A binder for this site on ribosome hibernation promoting factor from Betaproteobacteria has to cover a chemically mixed surface. The site is built mostly from beta strands, where exposed aromatic and aliphatic side chains lie among acidic and basic ones. Covering the nonpolar groups is favorable, but covering a charge costs it hydration, which a suitably placed partner must repay. The binder is a nanobody, and both chains are numbered sequentially, with no antibody numbering scheme. Every structure and binding effect described here is computed, and none is measured in the laboratory.

Target sequence: MNLKINSRHVEVTPGMREHLEAGFAKIRKHFDHVIDASAFLIVDKAKEKDLRQTAEITIHLKGKELFAQAHHSDLYHAMDAVVDKLERQVVKHKEKIQDHHHEKHLD

Starting nanobody: QVQLQESGGGLVQAGGSLRLSCAVSGITVSSLYVYWYRQAPGKQRELVAIINTRDITPYADSAKGRFTISRDNTKNTVYLQMDNLKPEDTAVYYCNAFNPEGDYWGQGTQVTVSS

Backbone model:
């Protein structure tokens, strides 16, 4: 899977990349046709702790784009929150495909 | 090239309203993250409001319920509507627009709130 990571006011480390790739391994257990992903990691010196770290991730599935974001006081927690949101969206997408394939057998 | 121009600042009495504009030229504003900051004399610059490329709009605690950030793609402009202004809102307000390829700042607009 191709994962592009961009950042603002934080240097992207190999540990951050590995962390996101591990998260995407969980998503691929549900749906292995993920084409690519892009992440944008943003740090700011906000007074509010939960606005200091932002993760935004877009994933491209066949015929579908999914997006999630999260703010947190810790960047790894923000990344985890986004991966969890994307996992839920992928499961819903998979269920929608399965429903479409089954709906035409009552005639 | 890419330019940001803030406008709409001025002097207003407490309880009043102002609308700040961040007009963008040289790039489509819909592709940018836009952050509004403010800086009072002798203080550190602080984040006020955010609009991302998907129109998600988080606010600092000091702005919640009083300020609204919005984007008008037809005018290539981001706005900060400021209601119920207080003397502590007095500052120079800056827009910052960025994406992975570039990071752009306006010159700032002065907001002064008198009691």
């Amino acid at each position: 899977m191709n994962l592009k990571i961009n950042s603002r006011h934080v240097e992207v480390t190999p540990g951050m990349r590995e962390h996101l790739e591990a998260g995407f391994a969980k998503i691929r257990k549900h749906f292995d046709h993920v084409i690519d992903a892009s992440a944008f990691l943003i740090v700011d010196k906000a007074k509010e702790k939960d606005l200091r770290q932002t993760a935004e991730i877009t994933i491209h599935l066949k015929g579908k784009e999914l997006f999630a974001q999260a703010h947190h006081s810790d960047l790894y927690h923000a990344m985890d929150a986004v991966v969890d949101k994307l996992e839920r969206q992928v499961v819903k997408h998979k269920e929608k495909i399965q429903d479409h394939h089954h709906e035409k057998h009552l005639d | 090239q890419v330019q940001l121009q803030e406008s709409g600042g001025g002097l207003v009495q407490a309880g009043g309203s102002l609308r700040l504009s961040c007009a963008v030229s040289g790039i489509t504003v819909s592709s940018l993250y836009v952050y509004w900051y403010r800086q009072a004399p002798g203080k550190q610059r602080e984040l006020v409001a955010i609009i991302n490329t998907r129109d998600i709009t988080p606010y600092a605690d000091s702005a919640k319920g009083r300020f609204t950030i919005s984007r008008d793609n037809t005018k290539n402009t981001v706005y900060l509507q400021m209601d119920n202004l207080k003397p502590e809102d007095t500052a120079v307000y800056y827009c910052n627009a960025f994406n992975p390829e570039g990071d752009y700042w306006g010159q700032g607009t002065q907001v002064t709130v008198s009691s």

In the starting model, the nanobody's CDR1 meets target F40, I42, D44 and E56, its CDR2 runs along E65, F67, Q69 and H71, and its CDR3 covers N6, R8 and F40. Framework residues reach target D44 and the loop from A46 to E48. All substitutions are in the nanobody, and each mutant is made from and compared with the template, the best design so far.

The mutant V29->A + Y33->R, both in CDR1, is predicted to boost binding. Y33 lies against target F40 and I42 and hydrogen-bonds to E56. Arginine gives up I42 but keeps F40 and forms a salt bridge with E56. Position 29 has no steady contact in either form, so the charge pairing is the likelier cause, although it is not isolated. This mutant becomes the template.

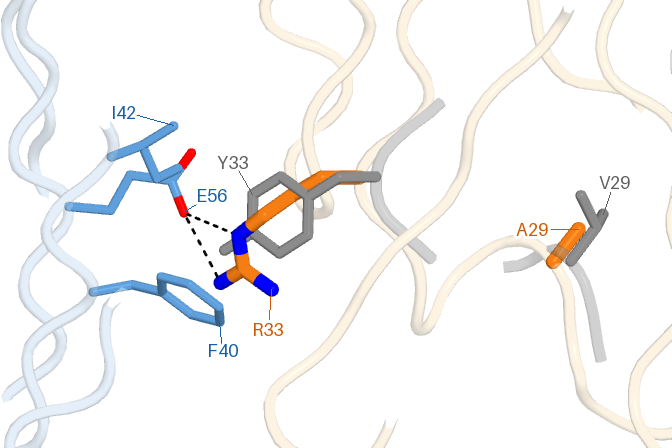
Y33->R and V29->A with target F40, I42 and E56, showing old side chains in gray, new ones in orange and target residues in blue. The close-ups each come from a single predicted structure, whose polar contacts are dashed; a bond that most other predictions lack is treated as absent in the text.

P58->A + P100->A outperforms the template in silico by a wide margin. In CDR2, A58 touches target H71 as the proline does, while in CDR3, A100 keeps target N6 and loses F40. These contacts do not explain the gain, though removing proline's ring may let either loop settle more comfortably. Both alanines join the template.

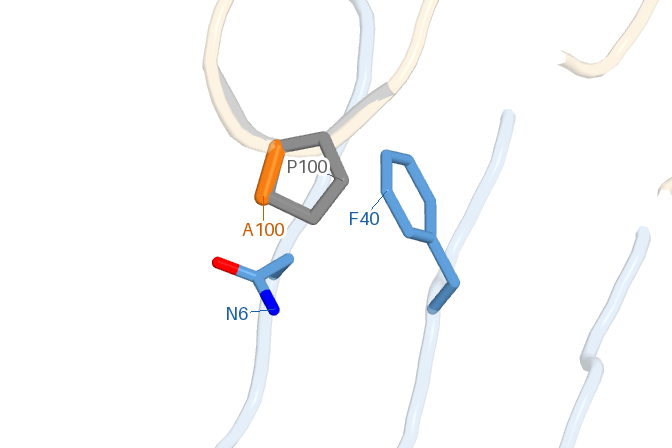
P100->A beside target N6 and F40.

R33->Y + N52->H ranks far worse. Tyrosine recovers target I42 but reduces the E56 salt bridge to a hydrogen bond. In CDR2, where the template's N52 only grazes the target, histidine gains a hydrogen bond to Q69. The result fits a preference for charge pairing at E56, though the histidine may carry its own cost. The template stays.

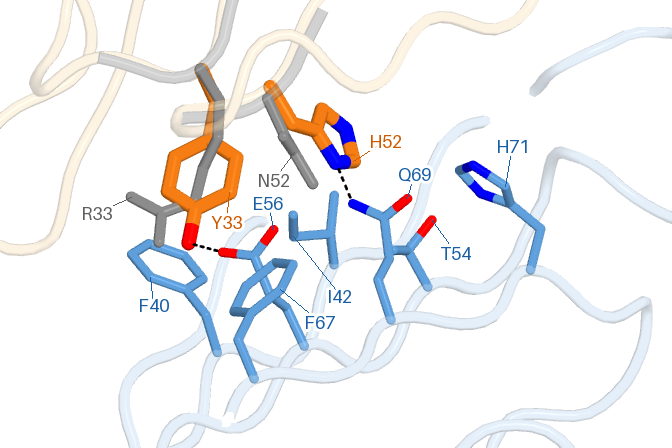
R33->Y and N52->H with target F40, I42, E56, F67 and Q69.

Y35->S + D103->E is expected to hurt greatly. Serine in CDR1 loses the tyrosine's contact with target D44. In CDR3, the longer glutamate still touches target R8 but trades the salt bridge for a hydrogen bond to H9. Nanobody R33 also turns from F40 toward I42 and pairs with D44, which suggests that the disturbance spreads beyond the substituted positions.

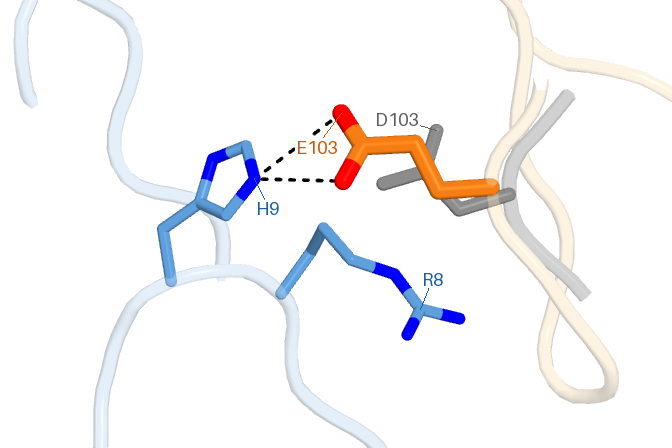
D103->E beside target R8 and H9.

The CDR2 pair R54->L + I56->Y is predicted to diminish binding sharply. In the template, R54 forms a salt bridge with target E65 and shares F67 with I56, which also touches Q69. The mutant cannot be placed reliably, so its contacts are unknown. Leucine cannot pair with E65, and tyrosine may be too bulky.

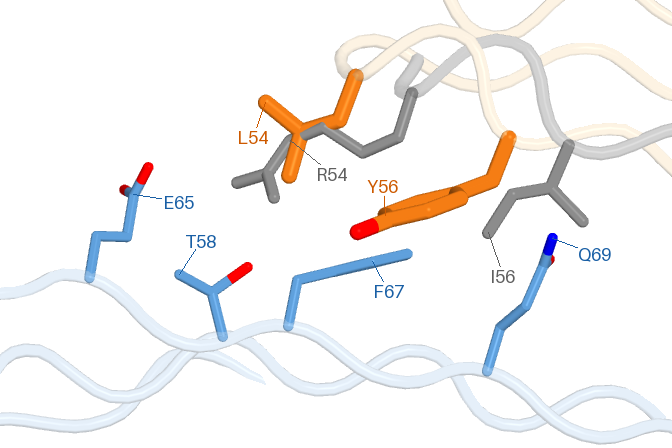
R54->L and I56->Y with target T58, E65, F67 and Q69.

With Y35->W + N96->Y, the design underperforms badly in silico. The original residues touch target D44 and hydrogen-bond to target R8, respectively, and the mutant has no dependable binding geometry. Both replacements are larger, so crowding is plausible.

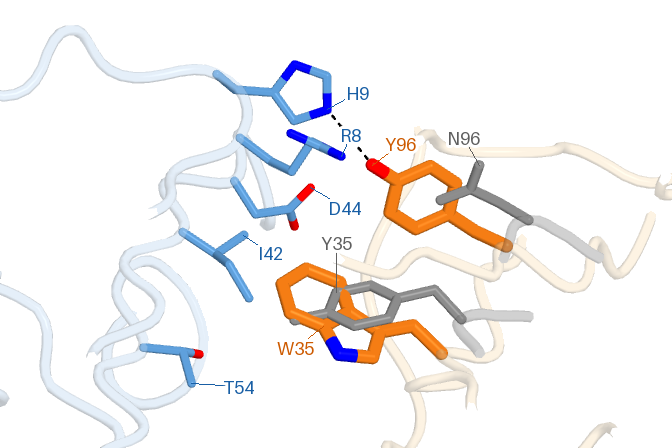
Y35->W and N96->Y with target R8, H9, I42, D44 and T54.

A58->M + Y59->W, in CDR2, ranks worse. Methionine keeps target H71 and also reaches L51, while tryptophan, like tyrosine, only brushes L51. The added nonpolar contact brings no net benefit, and the contacts do not reveal why.

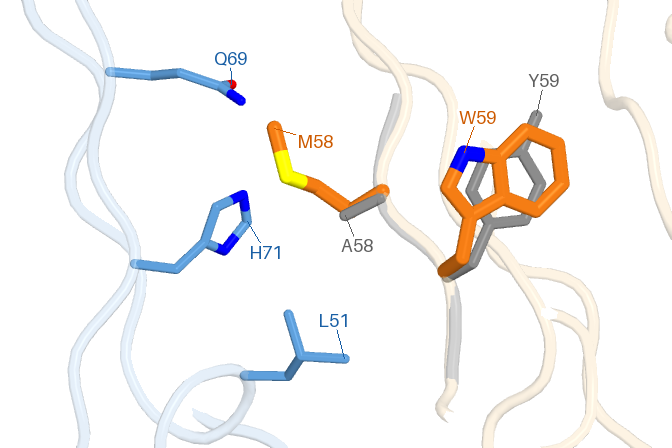
A58->M and Y59->W with target L51, Q69 and H71.

For R33->L + D103->E, the prediction is greatly diminished binding. The modelled complex is too uncertain to interpret, but both substitutions alter salt bridges. Leucine offers target E56 no charge, and glutamate may hold its carboxylate too far out for target R8.

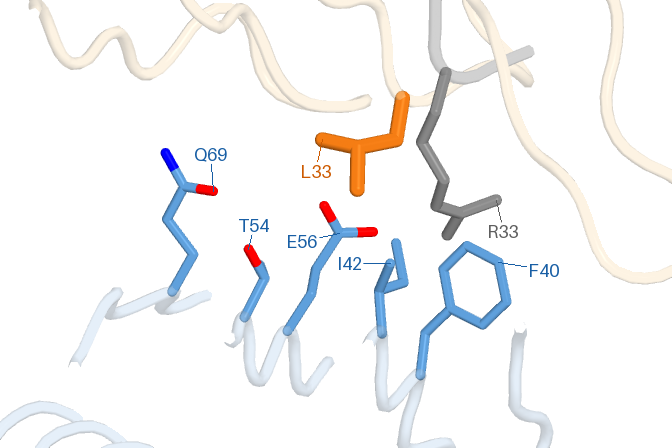
R33->L with target F40, I42, T54, E56 and Q69.

Y59->D + D103->Y is also expected to hurt severely. No trustworthy arrangement emerges. Since Y59 hardly meets the target, the loss of the charge facing target R8 is the clearer suspect, although Y59 could matter to the nanobody's own structure.

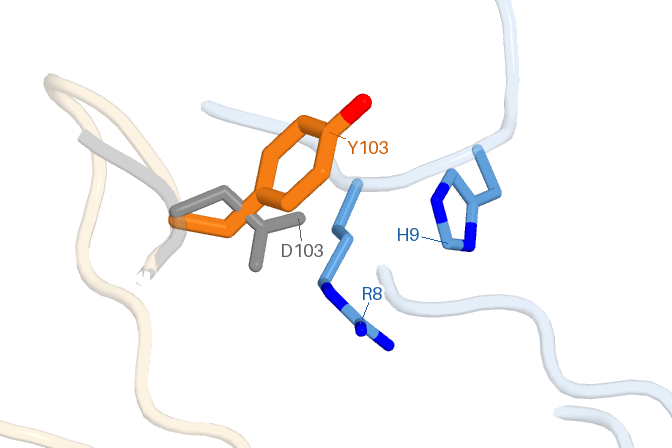
D103->Y near target R8 and H9, with the mutant laid onto the template's pose.

R33->N + N52->R ranks far below the template. Asparagine keeps target F40 and hydrogen-bonds to E56, while R52 takes over the E56 salt bridge and touches F67. The nanobody shifts, its F98 gains target N6 and S7, and its Y35 and Y37 both lose target D44. Supplying the charge from another position may thus pull the rest of the interface out of register.

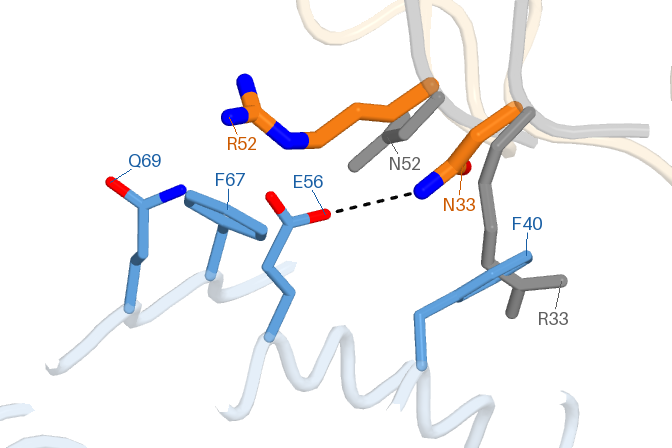
R33->N and N52->R with target F40, E56, F67 and Q69, with the template laid onto the new pose.

R54->K + Y59->T underperforms in silico. Lysine preserves both the salt bridge to target E65 and the contact with F67, and threonine remains marginal at L51. Nanobody A58, however, loses target H71. Either substitution could have nudged CDR2, and keeping the charge does not suffice in this pair.

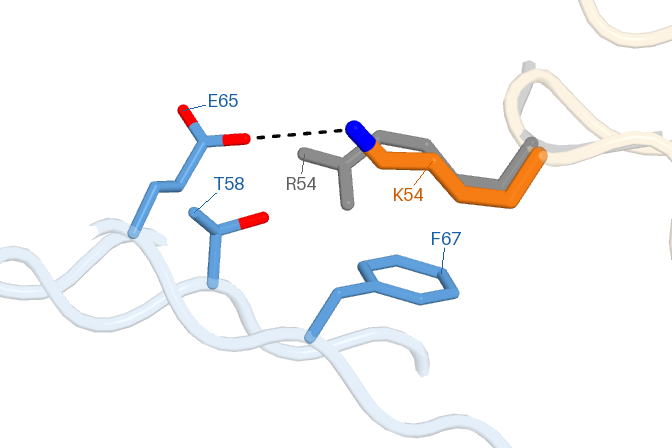
R54->K with target T58, E65 and F67.

The CDR3 mutant A100->G + D103->H is predicted to diminish binding greatly. Its position on the target is unresolved. Glycine removes the methyl group next to target N6 and may loosen the loop, while histidine supplies no negative charge for R8.

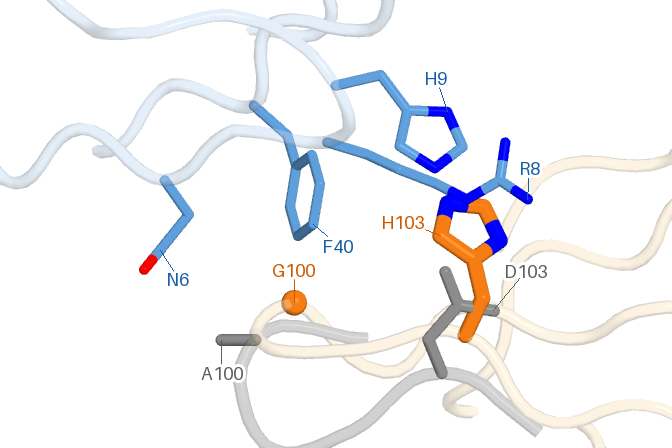
D103->H and A100->G with target N6, R8, H9 and F40, with the mutant laid onto the template's pose.

R33->V + N99->Y ranks much worse. N99, in CDR3, only skims target F40, and no reliable model shows whether tyrosine reaches further. Valine is short and nonpolar, so it presumably leaves target E56 unpaired.

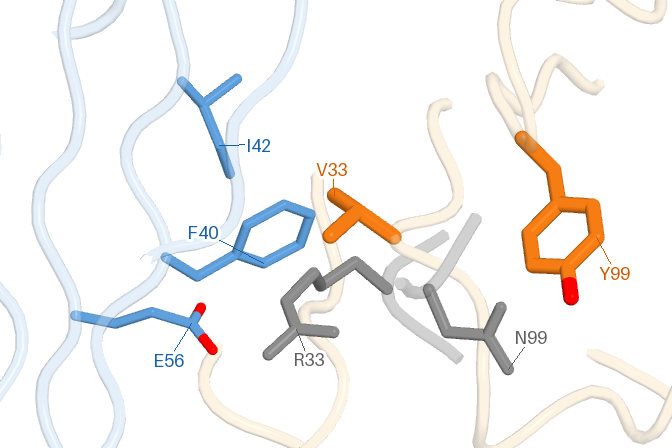
R33->V and N99->Y with target F40, I42 and E56.

R54->I + N99->V is expected to hurt considerably. The complex is again poorly defined. Isoleucine could suit target F67 but, like leucine, cannot neutralize E65. The share due to valine is unknown.

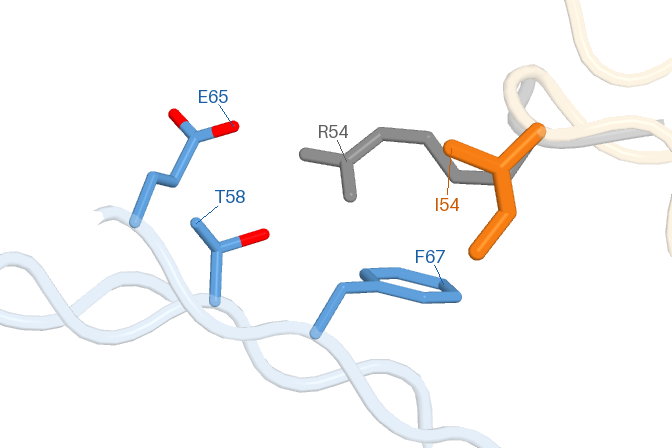
R54->I near target T58, E65 and F67, with the mutant laid onto the template's pose.

In silico, R33->G + Y35->D underperforms by a large margin. No credible placement is found. Glycine strips away the side chain serving target F40 and E56, and aspartate would bring a negative charge toward target D44, probably making matters worse.

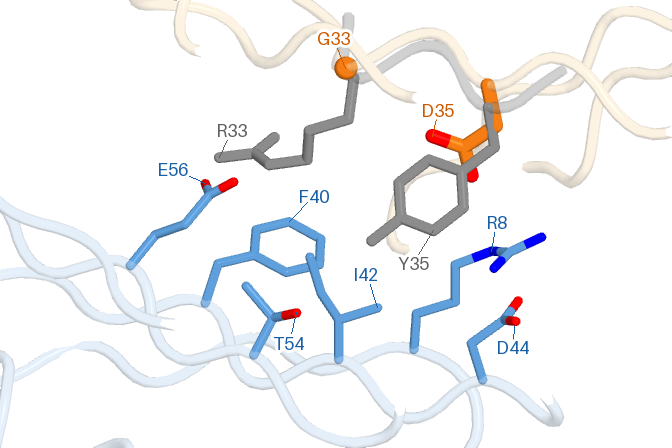
Y35->D and R33->G with target F40, I42, D44 and E56, with the mutant laid onto the template's pose.

R33->K + I56->H is predicted to diminish binding steeply. Its contacts cannot be assigned with confidence. Lysine retains the charge but lacks arginine's flat guanidinium group, which may fit better between target F40 and E56. Alternatively, polar histidine may be a poor neighbor for target F67.

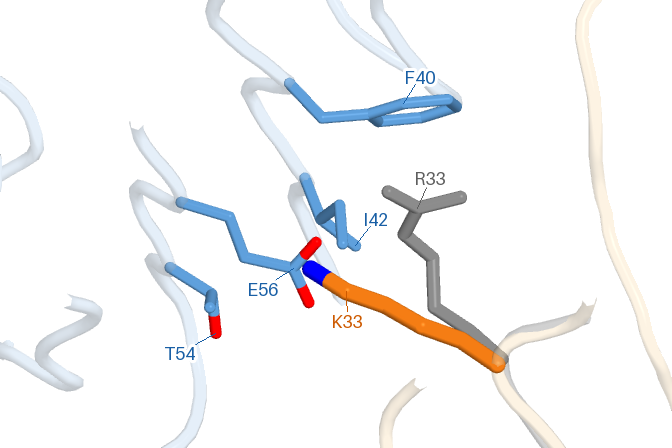
R33->K near target F40, I42, T54 and E56, with the mutant laid onto the template's pose.

R33->L + N99->D ranks far worse. The binding geometry is uncertain here too. Leucine has now fared poorly with two different partners, which points toward the missing salt bridge to target E56, although an acid beside target F40 could also be unfavorable.

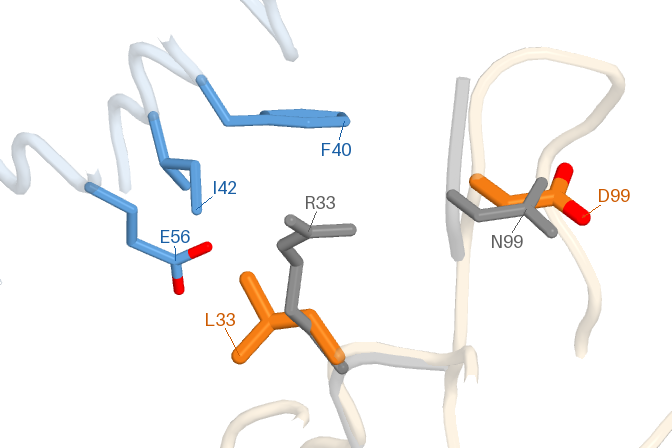
R33->L and N99->D with target F40, I42 and E56, with the mutant laid onto the template's pose.

Y35->K + A100->W is expected to hurt greatly. Lysine might in principle pair with target D44, but the mutant yields no convincing complex. Losing the tyrosine ring may outweigh any attraction, or tryptophan may not fit the space alanine occupies by target N6.

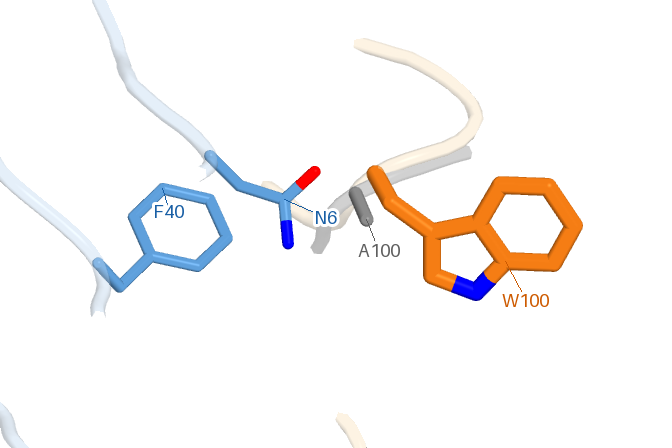
A100->W near target N6 and F40, with the mutant laid onto the template's pose.

The best design overall is therefore V29->A + Y33->R + P58->A + P100->A. It ranks far better than the starting nanobody, and its interface is predicted with confidence.

Final nanobody: QVQLQESGGGLVQAGGSLRLSCAVSGITASSLRVYWYRQAPGKQRELVAIINTRDITAYADSAKGRFTISRDNTKNTVYLQMDNLKPEDTAVYYCNAFNAEGDYWGQGTQVTVSS

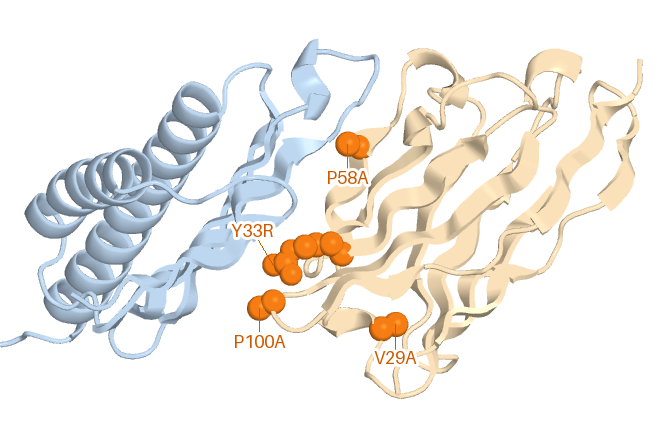
The whole final complex, with the target in pale blue, the nanobody in pale orange and side chains that differ from the start as orange spheres.

The predictions favor a binder that pairs the target's charges while covering the aromatic rings beside them. Nanobody R33 serves target E56 and F40, R54 serves E65 and F67, and the short acid D103, with N96, holds R8. Nonpolar F98 covers target F40 and I42, I56 covers F67, and tyrosines 35 and 37 meet D44. Framework E46 pairs with target K47, though it, Y37 and F98 are never varied. Alanine is the favored residue of those tried at 58 and 100, facing target H71 and N6.

The changes to avoid are those that remove or relocate the salt bridges, replace Y35, or add bulk at 56, 58, 96 or 100. Even swaps that preserve charge appear only in mutants that rank worse. Because all substitutions come in pairs, these preferences remain inferences, best supported at 33, 35, 54 and 103, where several different replacements accompany a predicted loss.